A tryptophan, with its broad, flat indole ring, lay on a strand of the target, an SCP domain-containing protein from Alphaproteobacteria. The binder was a 69-residue minibinder, and each trial made one or more replacements in the running best. All structures and binding effects were computed estimates that only experiments could confirm.

Target sequence: MTPPQDSRPSASVEVRLLDAHNAERRRVGAPPLVWSADLEVEARVWARELMATRRFAHDPRPHGHGENLWTGWGDRVWTPEEMVEDWTRQRTDYRPGVFPNVSRTGNWTAVGHYTQLIWSGTTHVGCAIEAREGQQLLACRYSPPGNVDGRRP

Starting binder: MKERVFRKFRELGGSTLEVTATFDDDGRMTAYVLFSAAGRKKPAVDFEELLKAARELMEEIEEEYREFR

The predicted pose of the binder on its target:
């Protein structure tokens, strides 16, 4: 027996991250992502590495997967939805086109989190949030990777 | 009294660092620092570099707060 939707406990971090991705993908007509436990493990390993070494950098060996990163710190706790919204608000500079010509200002790095998030060829996502000493760090991995030169998001 | 909100931005490593600070009626500051990187061959940014830049922005905000008061 499944519990009623409106009486369920609060959604897990994973469900909230997936739903935030899929809300924007639905808005733009992209197929929904499916959660991948394997990508989640990859993301958690890298997020923990970044926290342990006090670095913020993309994994140099991402196993051919895409990656979005987010970090913040201060006297507050960010929700999964707030973290993903920092990526989706990049849509204001997004111009549909052939990657990397997808920014109205000519700089794809201004929209690169967004284009990965909505990338129609990407089918799976896995993410992890790590927190330490007032810092939160989100890593997401995507398969197949987005942001491929010569392809459309 | 009213809360005052200040926001400043800095380009760092091809991405944008954002600091948001709120001051309460007693002048106490609460600040949040955000930084994001999009996946591709971008230079790494050390956390110490992030912290230094964030501290510089917070100092700028504190100066603006004193002038605003």
């Amino acid at each position: 027996m499944t519990p009623p939707q409106d009486s369920r406990p609060s959604a897990s971090v994973e469900v909230r991250l997936l739903d935030a991705h899929n809300a924007e993908r639905r808005r733009v007509g992209a197929p929904p992502l499916v959660w991948s436990a394997d990508l989640e493990v990859e993301a958690r390993v890298w997020a923990r590495e970044l926290m342990a070494t006090r670095r913020f950098a993309h994994d140099p060996r991402p196993h051919g997967h895409g990656e979005n990163l987010w970090t913040g710190w201060g006297d507050r706790v960010w929700t999964p939805e707030e973290m993903v919204e920092d990526w989706t608000r990049q849509r204001t500079d997004y111009r549909p086109g052939v990657f990397p010509n997808v920014s109205r200002t000519g700089n794809w790095t201004a929209v690169g989190h967004y284009t990965q998030l909505i990338w129609s060829g990407t089918t799976h996502v896995g993410c992890a949030i790590e927190a330490r000493e007032g810092q939160q760090l989100l890593a997401c991995r995507y398969s197949p990777p987005g942001n491929v030169d010569g392809r459309r998001p | 009294m009213k809360e005052r909100v200040f926001r400043k931005f800095r380009e760092l490593g091809g991405s944008t660092l954002e600091v948001t600070a709120t001051f309460d009626d007693d002048g106490r500051m609460t600040a949040y620092v955000l930084f994001s990187a999009a996946g591709r061959k971008k230079p790494a940014v050390d956390f110490e570099e992030l912290l230094k830049a964030a501290r510089e922005l917070m100092e700028e905000i504190e100066e603006e707060y004193r002038e605003f008061r």

## Trial 1: Position 48

E to G at position 48, in the binder's helix, impaired predicted binding. Glycine tends to destabilize helices, but neither design had a reliable pose, so contacts could not explain the result.

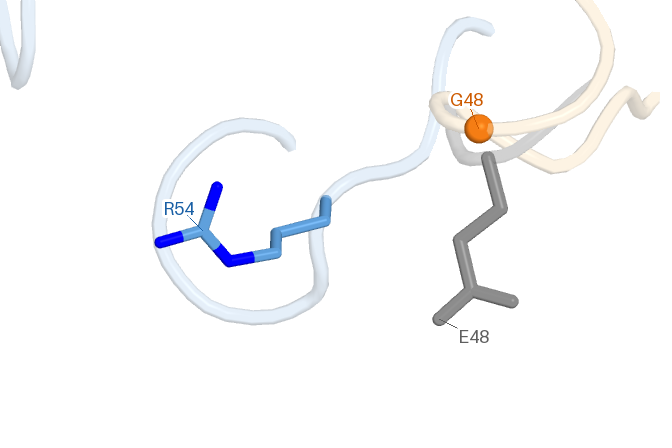
E to G at position 48 near target R54, with the old side chain gray, the new one orange and target residues blue. Each close-up shows one of several predicted models, with close polar atoms joined by dashes; the text goes by what most predictions agree on, which may be fewer bonds.

## Trial 2: Positions 34, 38 and 54

L to W at position 34, A to Q at position 38 and A to V at position 54 gave a weaker predicted binder than the running best. These replacements enlarged side chains in a strand, a loop and the helix, respectively. The placement remained uncertain, leaving no contacts to interpret.

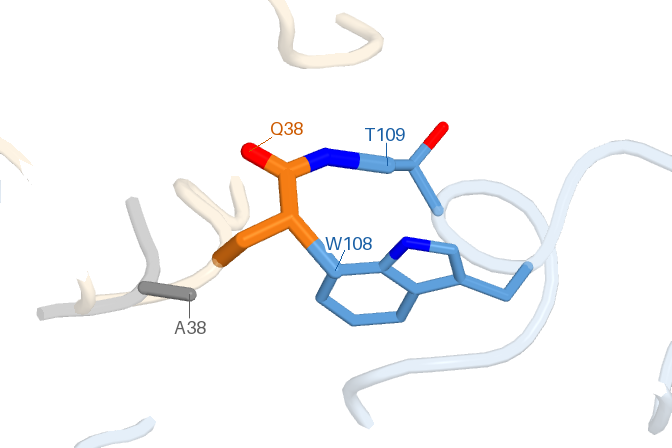
A to Q at position 38 with target W108 and T109, the old binder laid onto the new pose.

## Trial 3: Positions 33 and 51

Our calculations indicated that V to A at position 33, with L to F at position 51, strongly favored complex formation. A well-defined pose appeared. Binder A33, in the third strand, hydrogen-bonded backbone to backbone with target W73 and packed against it, while binder F51 met the same tryptophan from the helix.

A small strand residue may have left room for the indole while an aromatic neighbor covered it, although neither replacement was tested alone. Both were carried forward.

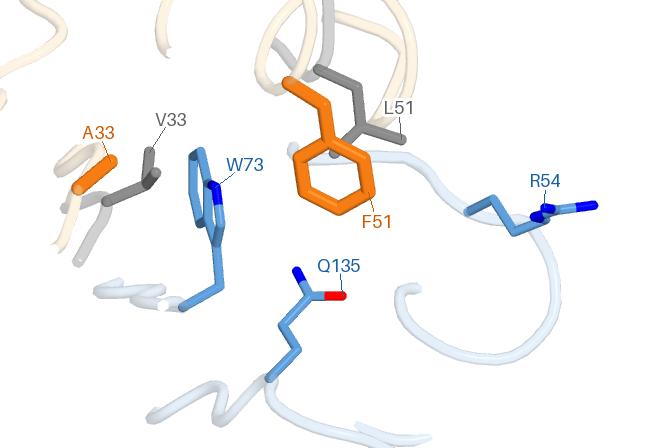
V to A at position 33 and L to F at position 51, with target R54, W73 and Q135.

## Trial 4: Position 17

With L to I at position 17, the binder was predicted to fall far short of the running best. Binder L17, in the second strand, had packed on target W73, and the variant had no dependable pose. Isoleucine is equally hydrophobic but branches nearer the backbone, so shape probably mattered here.

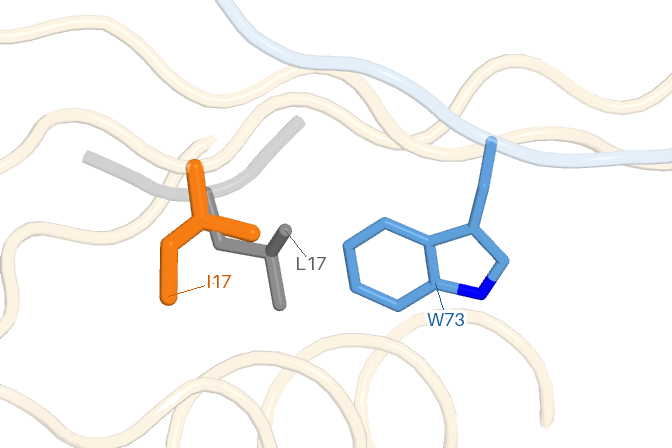
L to I at position 17 with target W73.

## Trial 5: Positions 33 and 45

A to N at position 33, with V to L at position 45, severely impaired predicted binding. Binder loop residue 45 kept its backbone hydrogen bond to target F56. Binder N33, however, lost alanine's contacts with target W73, instead touching target W70 and hydrogen-bonding to target D86. A larger, polar side chain may have disturbed the strand pairing, though its effect was not isolated.

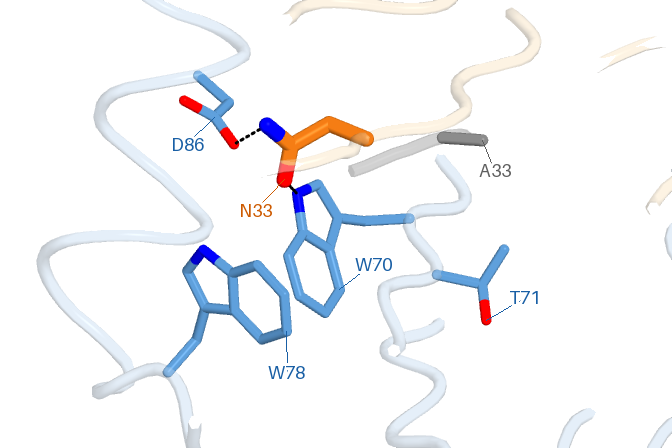
A to N at position 33 with target W70, T71, W78 and D86, the old binder laid onto the new pose.

## Trial 6: Position 18

E to W at position 18 gave a far weaker predicted binder than the running best. Binder E18, in the second strand, had formed a salt bridge with target R89, and the variant could not be placed reliably. The replacement both removed a charge and added a bulky ring, and this trial alone could not separate those effects.

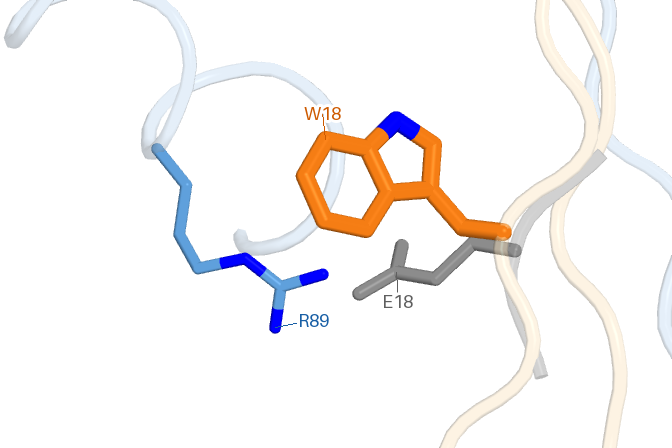
E to W at position 18 with target R89, the variant laid onto the earlier pose.

## Trial 7: Positions 47 and 50

Calculations indicated that F to L at position 47, with L to H at position 50, strongly disfavored complex formation. In the binder's helix, F47 had rested against target M51, R54, R55, F56 and Q135, with a backbone hydrogen bond to R54, while binder L50 had packed on target W73. No clear pose survived. Losing the ring, adding polarity beside the tryptophan, or both could have been responsible.

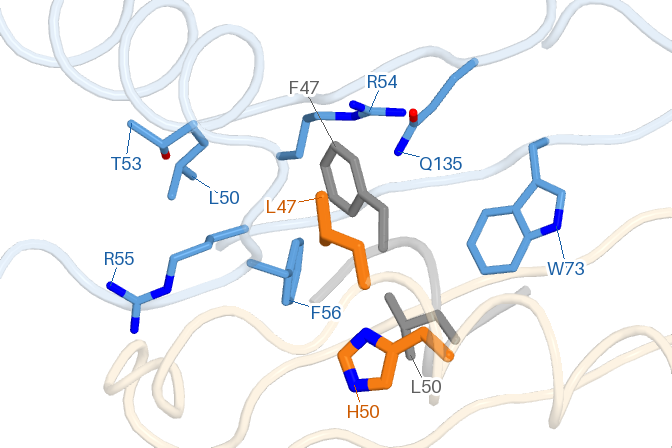
F to L at position 47 and L to H at position 50, laid onto the earlier pose near target L50, R54, F56 and W73.

## Trial 8: Position 39

With G to N at position 39, the binder outperformed the running best in the predictions. The loop glycine had only grazed target H58, E67 and W108. Asparagine packed on target W108 and T109 and hydrogen-bonded through its backbone to target H58. Elsewhere, binder Y32 gained a hydrogen bond to target R76 and binder F51 reached target Q135, while binder A37 stopped packing on target H58.

Asparagine suits turns and probably helped seat the loop against this partly polar surface. It was carried forward.

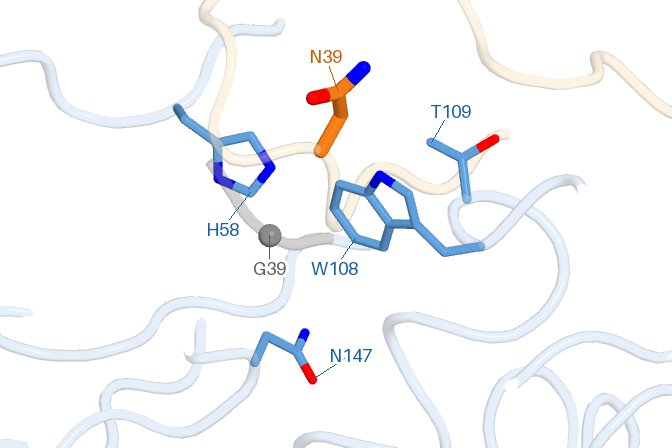
G to N at position 39 with target H58, W108, T109 and N147.

## Trial 9: Positions 17 and 43

L to I at position 17, with P to V at position 43, greatly impaired modelled binding. The binder's loop proline had made no lasting target contact, whereas its L17 had packed on target W73. The pose again became uncertain. Trial 4 suggested that isoleucine alone could account for this.

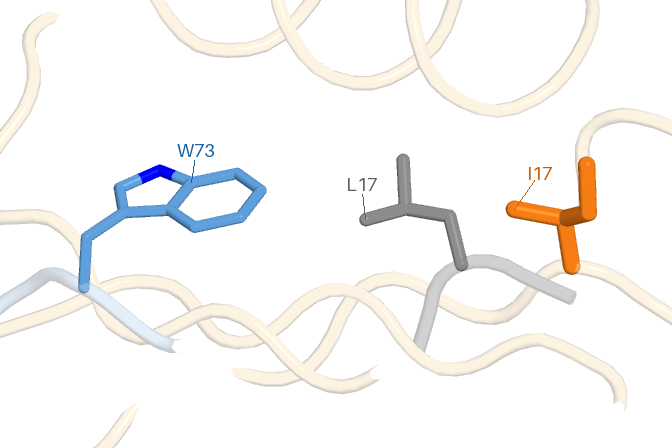
L to I at position 17 with target W73, the variant laid onto the earlier pose.

## Trial 10: Positions 38 and 40

A to P at position 38, with R to G at position 40, gave a stronger predicted binder than the running best. Binder P38 kept alanine's packing on target G112 and H113, added W108 and T109, and moved its backbone hydrogen bond from target H113 to H58. Binder G40 brushed target W108, where arginine had made no persistent contact. Nearby loop contacts rearranged, and binder E48 lost a salt bridge with target R54.

A rigid proline and a flexible glycine may together have fitted the turn to the target's helical surface. Both were carried forward.

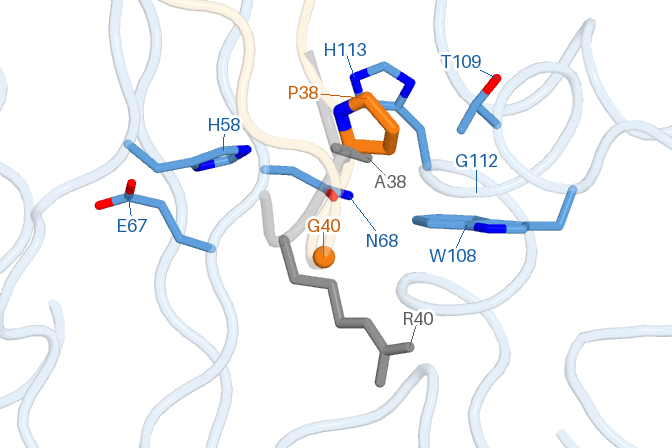
A to P at position 38 and R to G at position 40, with target H58, W108, T109, G112 and H113.

## Trial 11: Positions 18 and 47

Our calculations indicated that E to Q at position 18, with F to E at position 47, strongly disfavored association. The pose changed, and binder Q18 lost the link to target R89. Binder E47 formed a salt bridge with target R55 and touched A57, but gave up phenylalanine's packing on target L50, M51, F56 and L137. A charged group was probably a poor substitute in that largely nonpolar pocket.

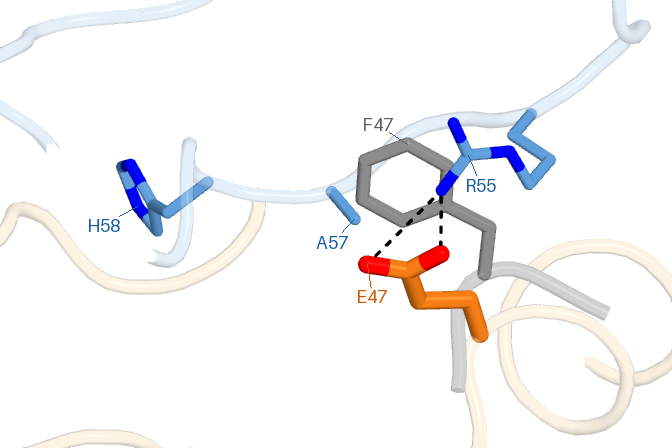
F to E at position 47 with target R55, A57 and H58, the old binder laid onto the new pose.

## Trial 12: Position 18

With E to F at position 18, the binder roughly matched the running best in predicted binding, and the replacement was not kept. The salt bridge with target R89 vanished, and phenylalanine found no stable contact. That bridge therefore seemed dispensable, making charge loss an unlikely sole explanation for trial 6. The contacts did not reveal why tryptophan had fared so differently.

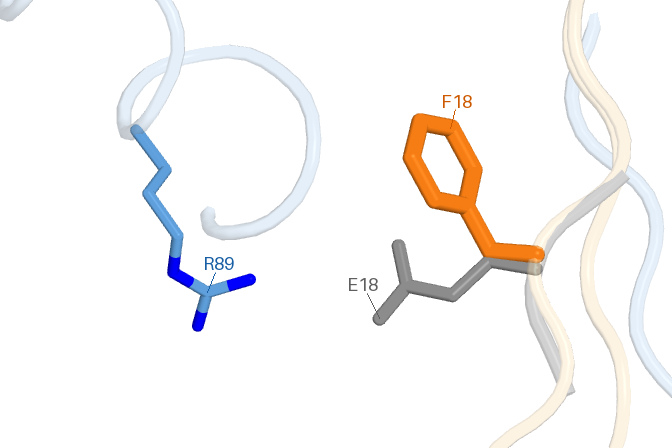
E to F at position 18 with target R89.

## Trial 13: Positions 32 and 47

Y to L at position 32, with F to H at position 47, sharply impaired predicted binding. Binder Y32, in the third strand, had packed on target G74, R76 and W78 and hydrogen-bonded to R76. In the altered pose, leucine lay against target W70 and D86 instead, while binder H47 scarcely reached target F56. Histidine's smaller, more polar ring may have suited the pocket poorly, but the lost tyrosine could also have contributed.

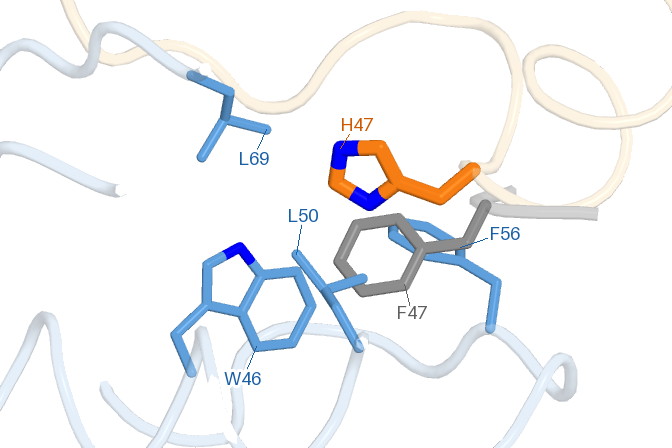
F to H at position 47 with target W46, L50, F56 and L69, the old binder laid onto the new pose.

## Trial 14: Positions 37, 41 and 69

A to L at position 37, K to L at position 41 and R to Q at position 69 gave a stronger predicted binder than the running best. Binder L37, ending the third strand, kept alanine's backbone hydrogen bonds to target L69 and H113 and extended its packing from target F56 and H58 to A57 and L69. Binder loop residue 41 still touched target T109 but lost its backbone bond to H58. Binder position 69 made no sustained contact either way.

Fuller hydrophobic packing at position 37 was a plausible explanation, though not an isolated one. All three replacements were carried forward.

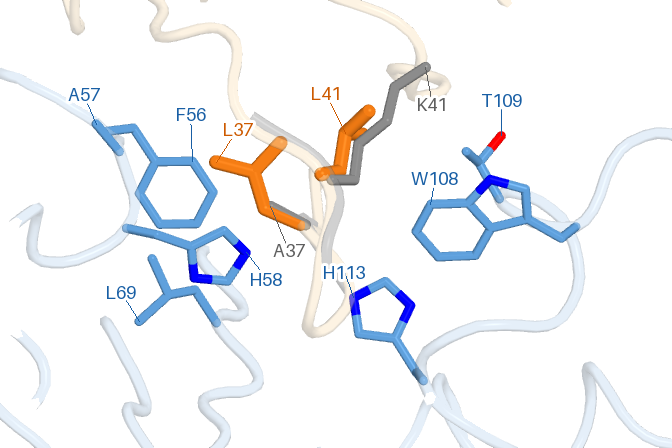
A to L at position 37 and K to L at position 41, with target F56, A57, H58, L69 and T109.

## Trial 15: Positions 30, 35 and 37

Calculations indicated that T to Y at position 30, F to T at position 35 and L to Y at position 37 together strongly disfavored complex formation. All lay in the binder's third strand, where T30 had touched target D75, F35 had packed on target F56 and paired with T71, and L37 had nestled by target H58 and L69. No trustworthy pose remained. Redistributing bulk along the strand may have spoiled its fit.

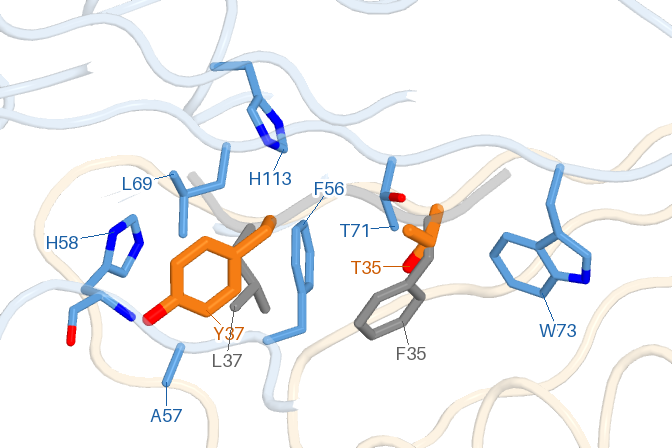
L to Y at position 37 and F to T at position 35, laid onto the earlier pose near target F56, H58, L69 and T71.

## Trial 16: Positions 32, 37 and 48

With Y to K at position 32, L to F at position 37 and E to D at position 48, the binder was predicted to underperform the running best by a wide margin. Binder K32 and D48 formed salt bridges with target D86 and R54, respectively, but the tyrosine's hold on target R76 was gone. Binder F37 touched only target H58 and lost leucine's backbone bonds. Binder L17 also left target W73, and binder R7 approached the like-charged target R89. The new bridges apparently could not offset a disrupted strand interface.

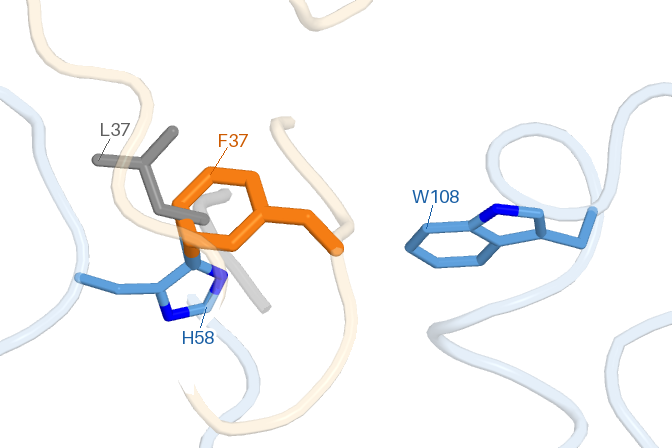
L to F at position 37 with target H58 and W108, the old binder laid onto the new pose.

## Trial 17: Positions 35 and 44

F to I at position 35, with A to D at position 44, impaired computed binding. Binder I35 preserved the packing on target F56 and the backbone pairing with T71. Binder loop residue 44 stayed against target A57 and gained a salt bridge with R55. Elsewhere, binder N39 stopped packing on target E67, and binder F47 on target L50. Subtly looser packing may have outweighed the bridge, but the contacts gave no clear answer.

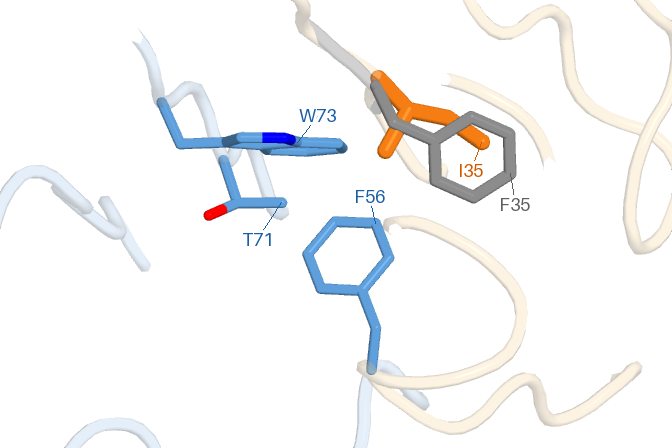
F to I at position 35 with target F56, T71 and W73.

## Trial 18: Positions 36 and 51

S to Q at position 36, with F to D at position 51, gave a much weaker predicted binder than the running best. The strand serine had touched target H113, whereas glutamine also reached target W108, T109 and G112 and hydrogen-bonded to E67 and H113. Binder D51 lost phenylalanine's packing on target W73 and Q135 and only skimmed R54. Binder L34 also left target W78. Trading aromatic cover for a charge probably cost more than the new contacts offered, although glutamine might itself have crowded the interface.

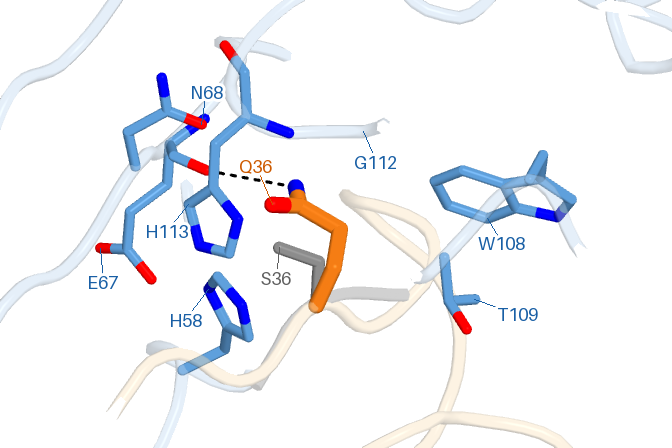
S to Q at position 36 with target E67, W108, T109, G112 and H113, the old binder laid onto the new pose.

## What the target favored

The best design overall came from trial 14 and included the replacements from trials 3, 8 and 10. It had a confidently modelled interface and far better predicted binding than the start.

Final binder: MKERVFRKFRELGGSTLEVTATFDDDGRMTAYALFSLPNGLKPAVDFEELFKAARELMEEIEEEYREFQ

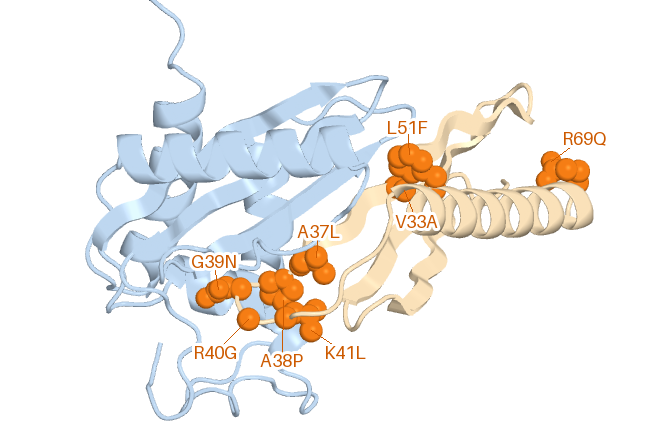
The final complex, with the target pale blue, the binder pale orange and side chains that differ from the start as orange spheres.

The predictions favored a binder strand paired along the target's own, with binder positions 31, 33, 35 and 37 bonding to the backbone of target D75, W73, T71 and L69. Around target W73, they favored a small A33 surrounded by the binder's nonpolar L17, L50, F51 and A54. Around target F56, they favored binder F35 and L37, with binder F47 reaching into the pocket by target L50, M51 and L137. Binder Y32 supplied a ring and a hydrogen bond by target R76.

Beyond the strand, the predictions favored a turn of binder P38, N39 and G40. Proline lay against target W108 and H113, and asparagine ultimately hydrogen-bonded to target Q116 and the backbone of E67 and G146.

Isoleucine at binder position 17 and tryptophan at 18 were each disfavored alone. Combined trials also argued against asparagine at 33, aromatic rings at 37 and replacing the rings at 32, 35, 47 or 51. Overall, the predictions favored preserving backbone pairing and well-shaped nonpolar packing over trading them for salt bridges.